# Side-chain substitutions in a minibinder against a helix-turn-helix protein

The target was a helix-turn-helix domain-containing protein from Bacilli.

Target sequence: MYLTVKETAEYLSLPESYIETLIREKRVRTLFDGEQYLLYKEQFNTHFEQLEKMKKRMEEEANEPLPEDPDVKDED

Starting binder: DSGFSEREIAILRKSLLRMSLKQLDKAPSKFRAFMMLRRVFGAYQQSKKAKSKSEKLRWLAIGFIALEEFIAEEKRLQQ

Predicted structure:
């Protein structure tokens, strides 16, 4: 499924100018149909899946017990 | 070694993660937030792998900078 720049901006909750910058910097995959740039929607699926996995890992790491109190060498 | 203890470094790492997760919850664009989280978590992991306290702290600084840049850009995008 291909989205226009406007539709991509709505999908990602970003300004159109942000999407245009991504296209200009070649940080997203596009197709030019002769009139406008189109972006393949599914290229973003991996990001959202990785986000959920990363969020879970970060929450787990944030909740790990702290190491033992530092030993007396920190006073040297 | 008069600098940070290993416990203090662990506290800083947790703070980095918690602050970044809080920004994710607020972010209008999860795509942008994901990009920030990749930078932060990468720096976090490098900090855990580092052997010296100075390198551990250097990686944490990189992570906090990534978070600060994200917050500054969020303000610009909301303007």
């Amino acid at each position: 499924m291909y989205l226009t720049v406007k539709e991509t901006a709505e999908y990602l909750s970003l300004p159109e100018s942000y999407i245009e910058t991504l296209i200009r910097e070649k940080r997203v995959r596009t197709l030019f149909d002769g009139e406008q740039y189109l972006l393949y929607k599914e290229q973003f699926n991996t990001h959202f899946e990785q986000l959920e996995k990363m969020k879970k890992r970060m929450e787990e790491e944030a909740n790990e017990p702290l190491p033992e109190d530092p030993d007396v060498k920190d006073e040297d | 070694d008069s600098g940070f203890s290993e416990r203090e470094i662990a506290i800083l790492r947790k703070s980095l993660l918690r602050m970044s997760l809080k920004q994710l919850d607020k972010a209008p664009s999860k795509f942008r937030a994901f990009m920030m989280l990749r930078r932060v978590f990468g720096a976090y992991q490098q900090s855990k792998k580092a052997k010296s306290k100075s390198e551990k702290l250097r990686w944490l600084a990189i992570g906090f900078i990534a978070l600060e840049e994200f917050i500054a850009e969020e303000k610009r995008l909301q303007q």

All structures were modelled, and all effects on binding were computed from those models rather than measured.

## F31L/Q45K

Binder F31 lay against target L12, L22, F44 and H47, while binder Q45 only grazed target R57. Predicted affinity fell sharply. No reliable bound arrangement emerged, so neither substitution could be singled out.

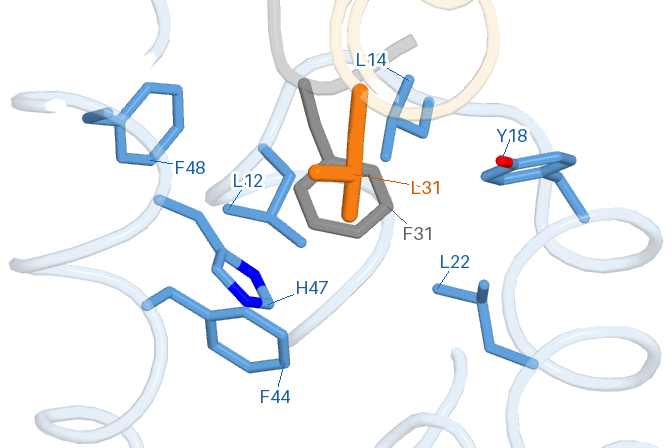
F31L near target L12, L22, F44 and H47, with the old side chain gray, the new one orange and target residues blue. Each close-up shows one of several predicted models, with close polar atoms joined by dashes; a bond that most other predictions lack is treated as absent in the text.

## L37A

In the binder's second helix, L37 touched target M58. Predicted affinity was essentially unchanged, and the parent was retained. Alanine contacted target M54 while binder L24 reached M58, possibly compensating for the shorter side chain.

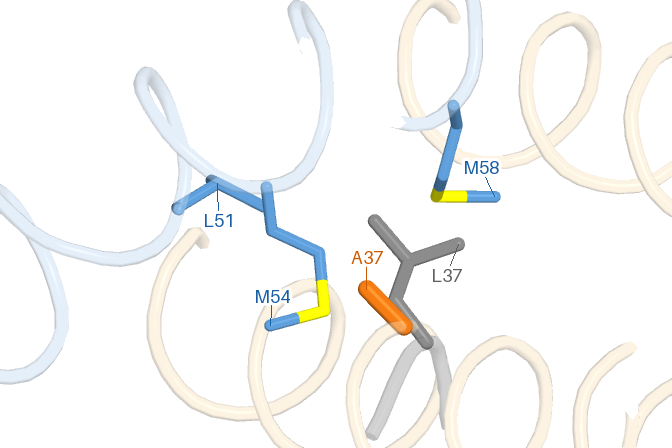
L37A with target L51, M54 and M58.

## F41N

Binder F41 rested on target M54, R57 and M58. The calculation showed no clear preference, leaving the parent in place. Asparagine kept only M54, suggesting that the ring's other contacts contributed little here.

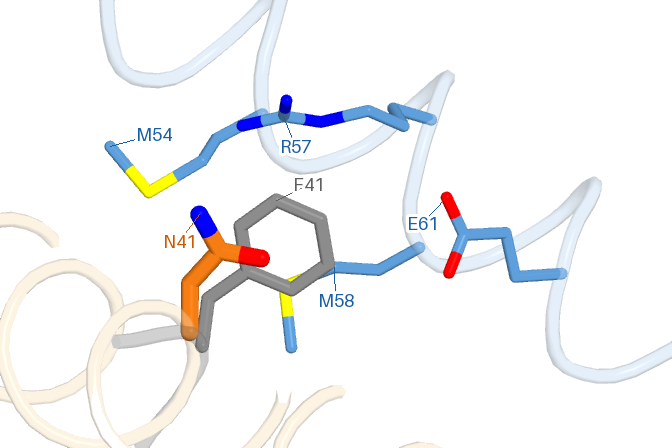
F41N with target M54, R57, M58 and E61.

## A10S/S29A

Binder A10 touched target P67; S29, in the binder's loop, hydrogen-bonded to the target L12 backbone and contacted S13 and L14. Predicted affinity decreased. S10 still met P67, but A29 lacked the hydroxyl for that bond and scarcely reached L12. Binder R7 also lost its contacts with the target's tail, so either site could have contributed.

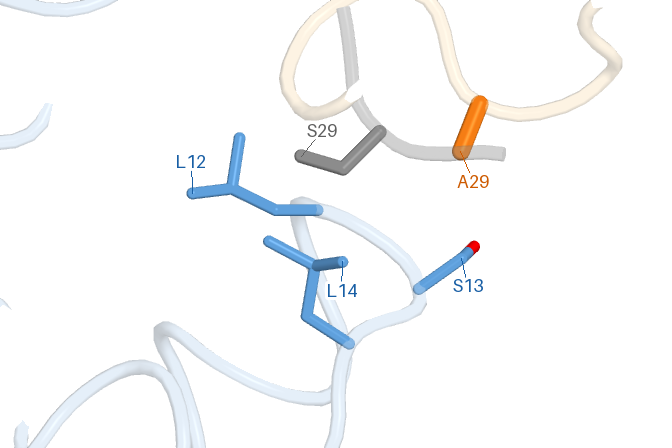
S29A with target L12, S13 and L14.

## R18Y/R38Q

Binder R18 hydrogen-bonded to the target A62 backbone, and binder R38 lay against target M54. This variant was strongly disfavored by the calculation. Its placement on the target was too uncertain for contacts to explain the loss.

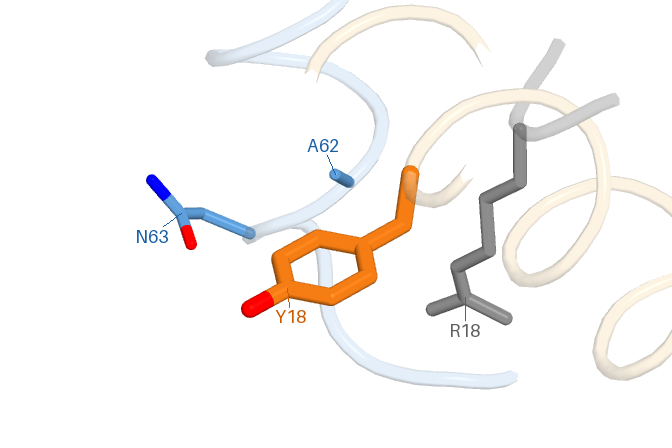
R18Y with target A62 and N63.

## F41Y/K48R

Binder F41 covered target M54, R57 and M58, and binder K48 formed a salt bridge with target E61. Predicted affinity rose, and this variant became the parent. Y41 kept the methionine contacts and added a hydrogen bond to E61, while R48 bridged both E61 and E64. Better pairing with these acidic residues probably helped.

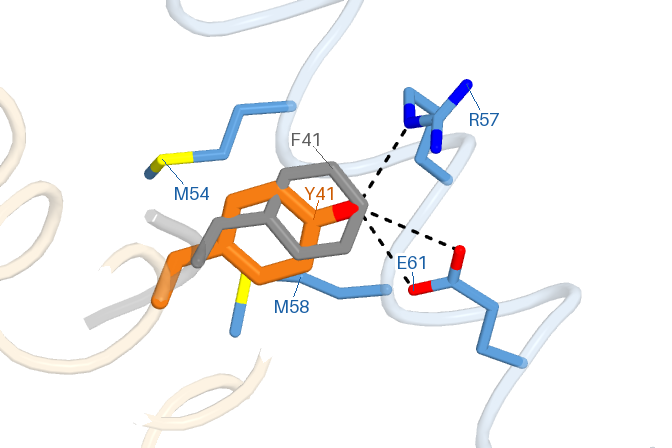
F41Y with target M54, R57, M58 and E61.

## F31L

In the new parent, binder F31 contacted target L12, L22, F44, H47 and F48. Leucine alone produced a large decrease in predicted affinity. It lost L22 and F44, while binder S29 lost its backbone hydrogen bond and R32 left target Y18. In this setting, the smaller side chain apparently unsettled the neighboring interface.

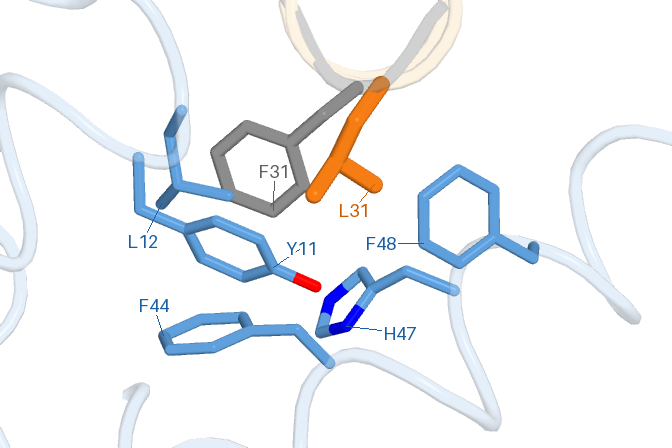
F31L with target Y11, L12, F44, H47 and F48, the old binder superimposed on the new pose.

## R32F

Binder R32 lay along target L14 and Y18. Predicted affinity increased, and R32F was carried forward. Phenylalanine met the same partners, and binder L37 gained contact with target M54. An uncharged ring plausibly suited the leucine and tyrosine surface better than arginine did.

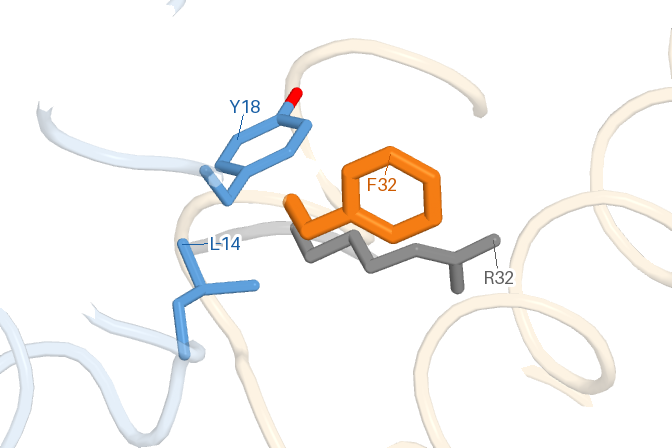
R32F with target L14 and Y18.

## K14H/L21D

In the binder's first helix, K14 hydrogen-bonded to the backbone of target A62 and E64 and touched A62 and L66; L21 contacted target K55, M58 and E59. The calculation strongly disfavored the pair and yielded no dependable complex. Losing lysine's reach, or placing a carboxylate near M58 and E59, might have been responsible.

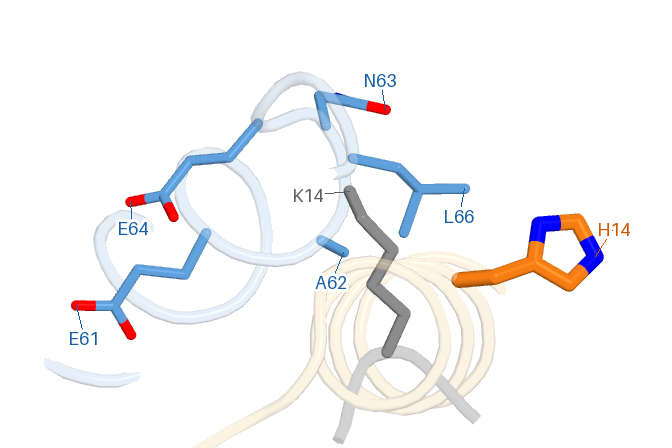
K14H with target E61, A62, N63, E64 and L66, the variant superimposed on the earlier design's pose.

## R7Y/L37A

Binder R7 contacted target L66 and D69 and hydrogen-bonded to the P67 backbone; binder L37 touched target M54. Predicted affinity fell steeply. Y7 reached P70 but lost the hydrogen bond, while A37 kept M54. Because L37A had been tolerated, removing a positive charge beside the acidic tail was the likelier cause, although the parent had since changed.

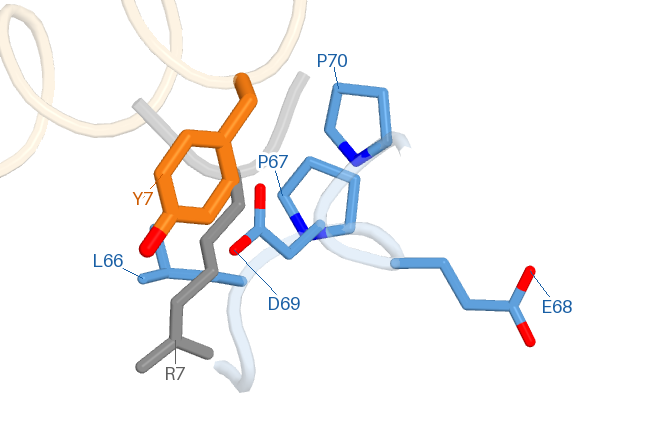
R7Y with target L66, P67, E68, D69 and P70.

## R48K

Binder R48 formed salt bridges with target E61 and E64. Restoring lysine left predicted affinity about level, and the parent kept arginine. K48 paired only with E64. Either cation seemed adequate, which suggested that F41Y had supplied much of their joint gain.

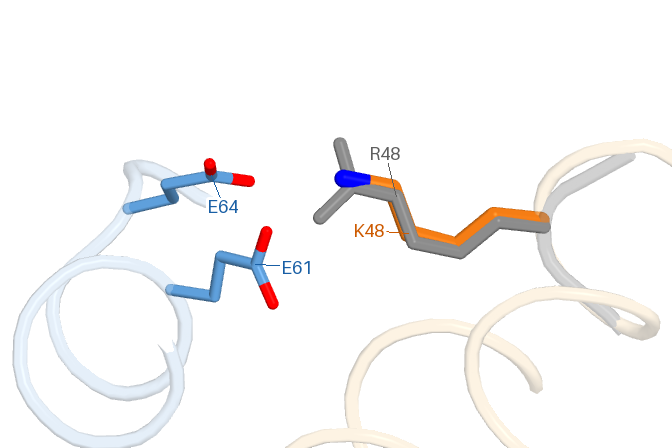
R48K with target E61 and E64.

## L17Q

Binder L17 nestled against target M58, E61 and A62. A large fall in predicted affinity followed. Glutamine gained a hydrogen bond to the M58 backbone but lost contact with E61. That bond probably could not repay the cost of taking an amide out of water and into a largely nonpolar site.

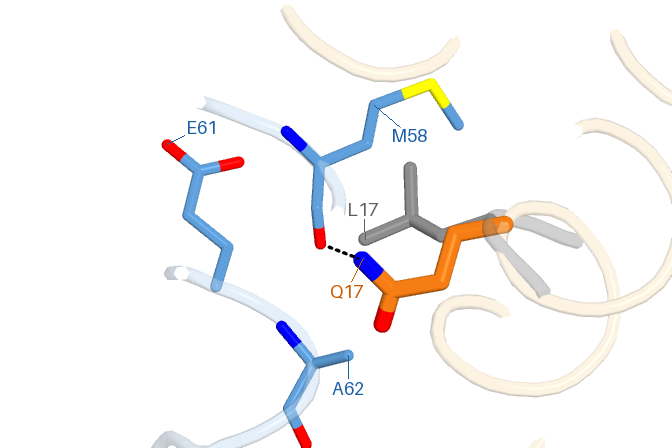
L17Q with target M58, E61 and A62.

## F31L/F34E

Binder F31 touched target L12, L22, F44, H47 and F48, and binder F34 spanned target H47, Q50, L51 and M54. The calculation favored this variant, which became the parent. L31 retained L12, F44 and H47, while E34 kept its predecessor's partners and added a hydrogen bond to H47. Binder M35 reached target L22 and A33 reached L51, although F32 lost L14.

The new bond and repacking may have made leucine acceptable. F34E was not tried alone, and the unfavorable F31L variants had lacked R32F, so the source of the gain remained uncertain.

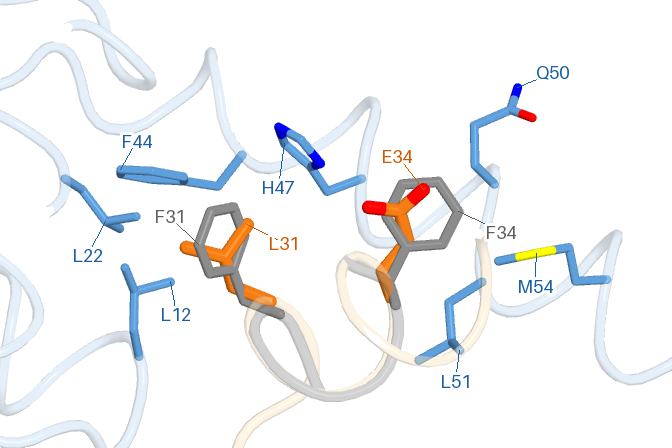
F31L/F34E with target L12, L22, F44, H47, Q50, L51 and M54.

## K30R/R38E

Binder K30 lay against target F48 and L51, and binder R38 against target M54. Predicted affinity decreased greatly. R30 preserved its contacts, whereas E38 was almost clear of M54. Shortening residue 38 and reversing its charge offered a plausible explanation, but the substitutions were not separated.

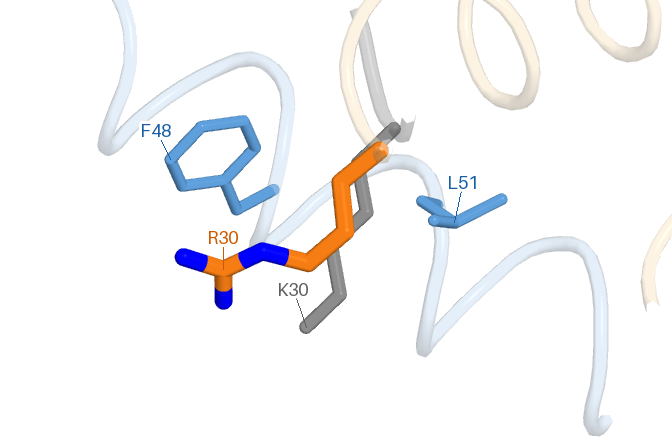
K30R with target F48 and L51.

## E34Q/Y44E

Binder E34 hydrogen-bonded to target H47 and touched Q50, L51 and M54; binder Y44 contacted and hydrogen-bonded to target E61. The pair was heavily disfavored by the calculation. No trustworthy binding geometry resulted. Repulsion between E44 and target E61 was conceivable, as was a weakened interaction with H47.

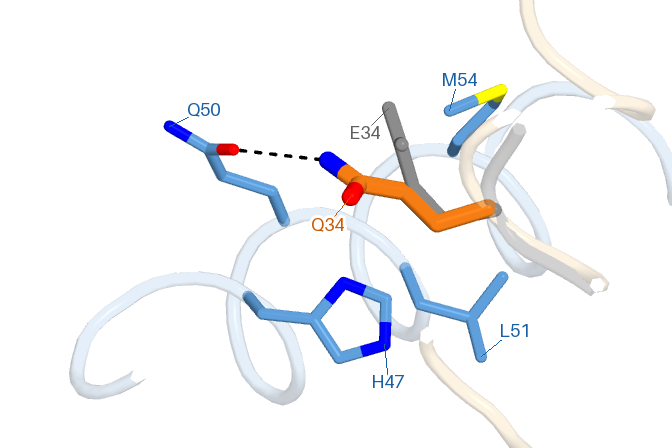
E34Q with target H47, Q50, L51 and M54.

## L12M

The binder's own L12, in its first helix, had no persistent target partner. Predicted affinity held steady, and the parent remained. Methionine also stayed out of the interface, consistent with a tolerated exchange of nonpolar side chains.

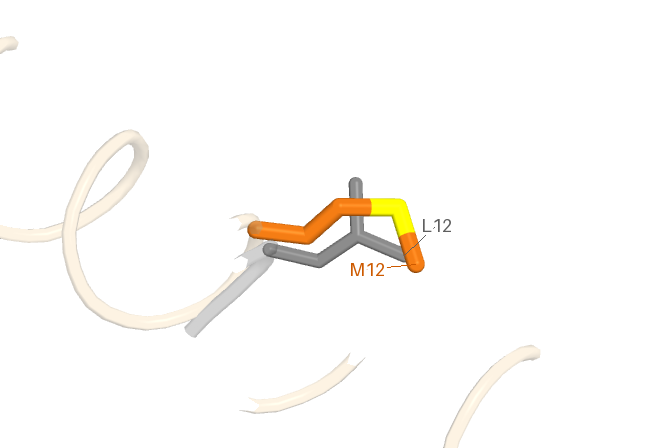
L12M, with no target residue near enough to be drawn.

## R7K/L77F

Binder R7 contacted target L66 and D69, and L77, in the binder's third helix, touched target L14, P15 and Y18. Predicted affinity fell. K7 lost D69, while F77 kept the same partners; binder A33 also lost target L51, and E34 lost M54. Lysine's shorter reach or the bulkier ring could have disturbed the fit.

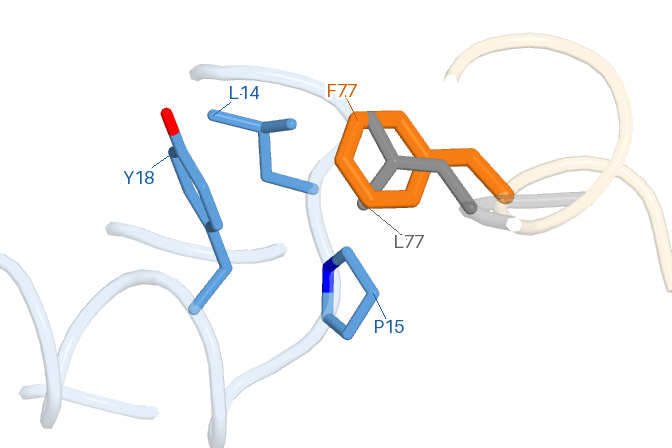
L77F with target L14, P15 and Y18.

## The resulting design

The best design carried F31L/R32F/F34E/F41Y/K48R. Its predicted affinity was far higher than that of the starting binder, and its interface was modelled with confidence.

Final binder: DSGFSEREIAILRKSLLRMSLKQLDKAPSKLFAEMMLRRVYGAYQQSRKAKSKSEKLRWLAIGFIALEEFIAEEKRLQQ

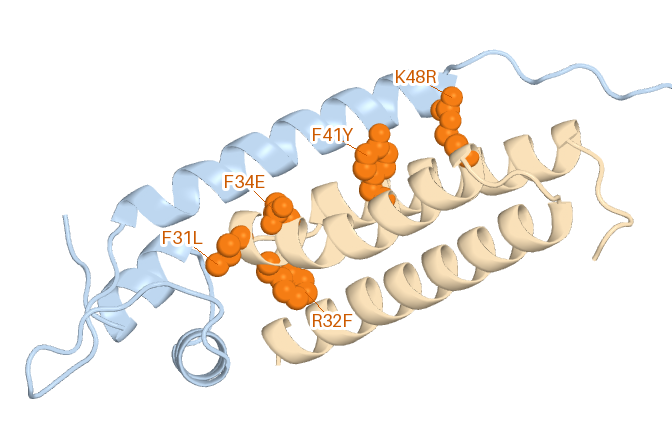
The final complex, with the target pale blue, the binder pale orange and side chains differing from the start as orange spheres.

## What the predictions favored

The calculations favored nonpolar contact along the target helix bearing L51, M54, M58 and A62. Binder L17, L21 and L24 lined this surface, with direct evidence for leucine over glutamine at 17. Near target Y18, phenylalanine was preferred to arginine at binder 32. Position 31 needed context: leucine was favored only alongside F32 and E34, the latter hydrogen-bonding to target H47.

Around target E61 and E64, the preferred arrangement offered hydrogen-bond donors and positive charge: tyrosines at binder 41 and 44, and arginine or lysine at 48. Binder K14, R18 and S29 bonded to the target backbone, R7 lay along its acidic tail, and R38 met M54. These residues appeared worth preserving, though they were changed only in pairs.

Binder 12 tolerated methionine, and 37 and 41 initially tolerated smaller residues. The predictions argued against a polar amide at 17, against F31L on its own and, less conclusively, against acidic side chains at 21, 38 and 44.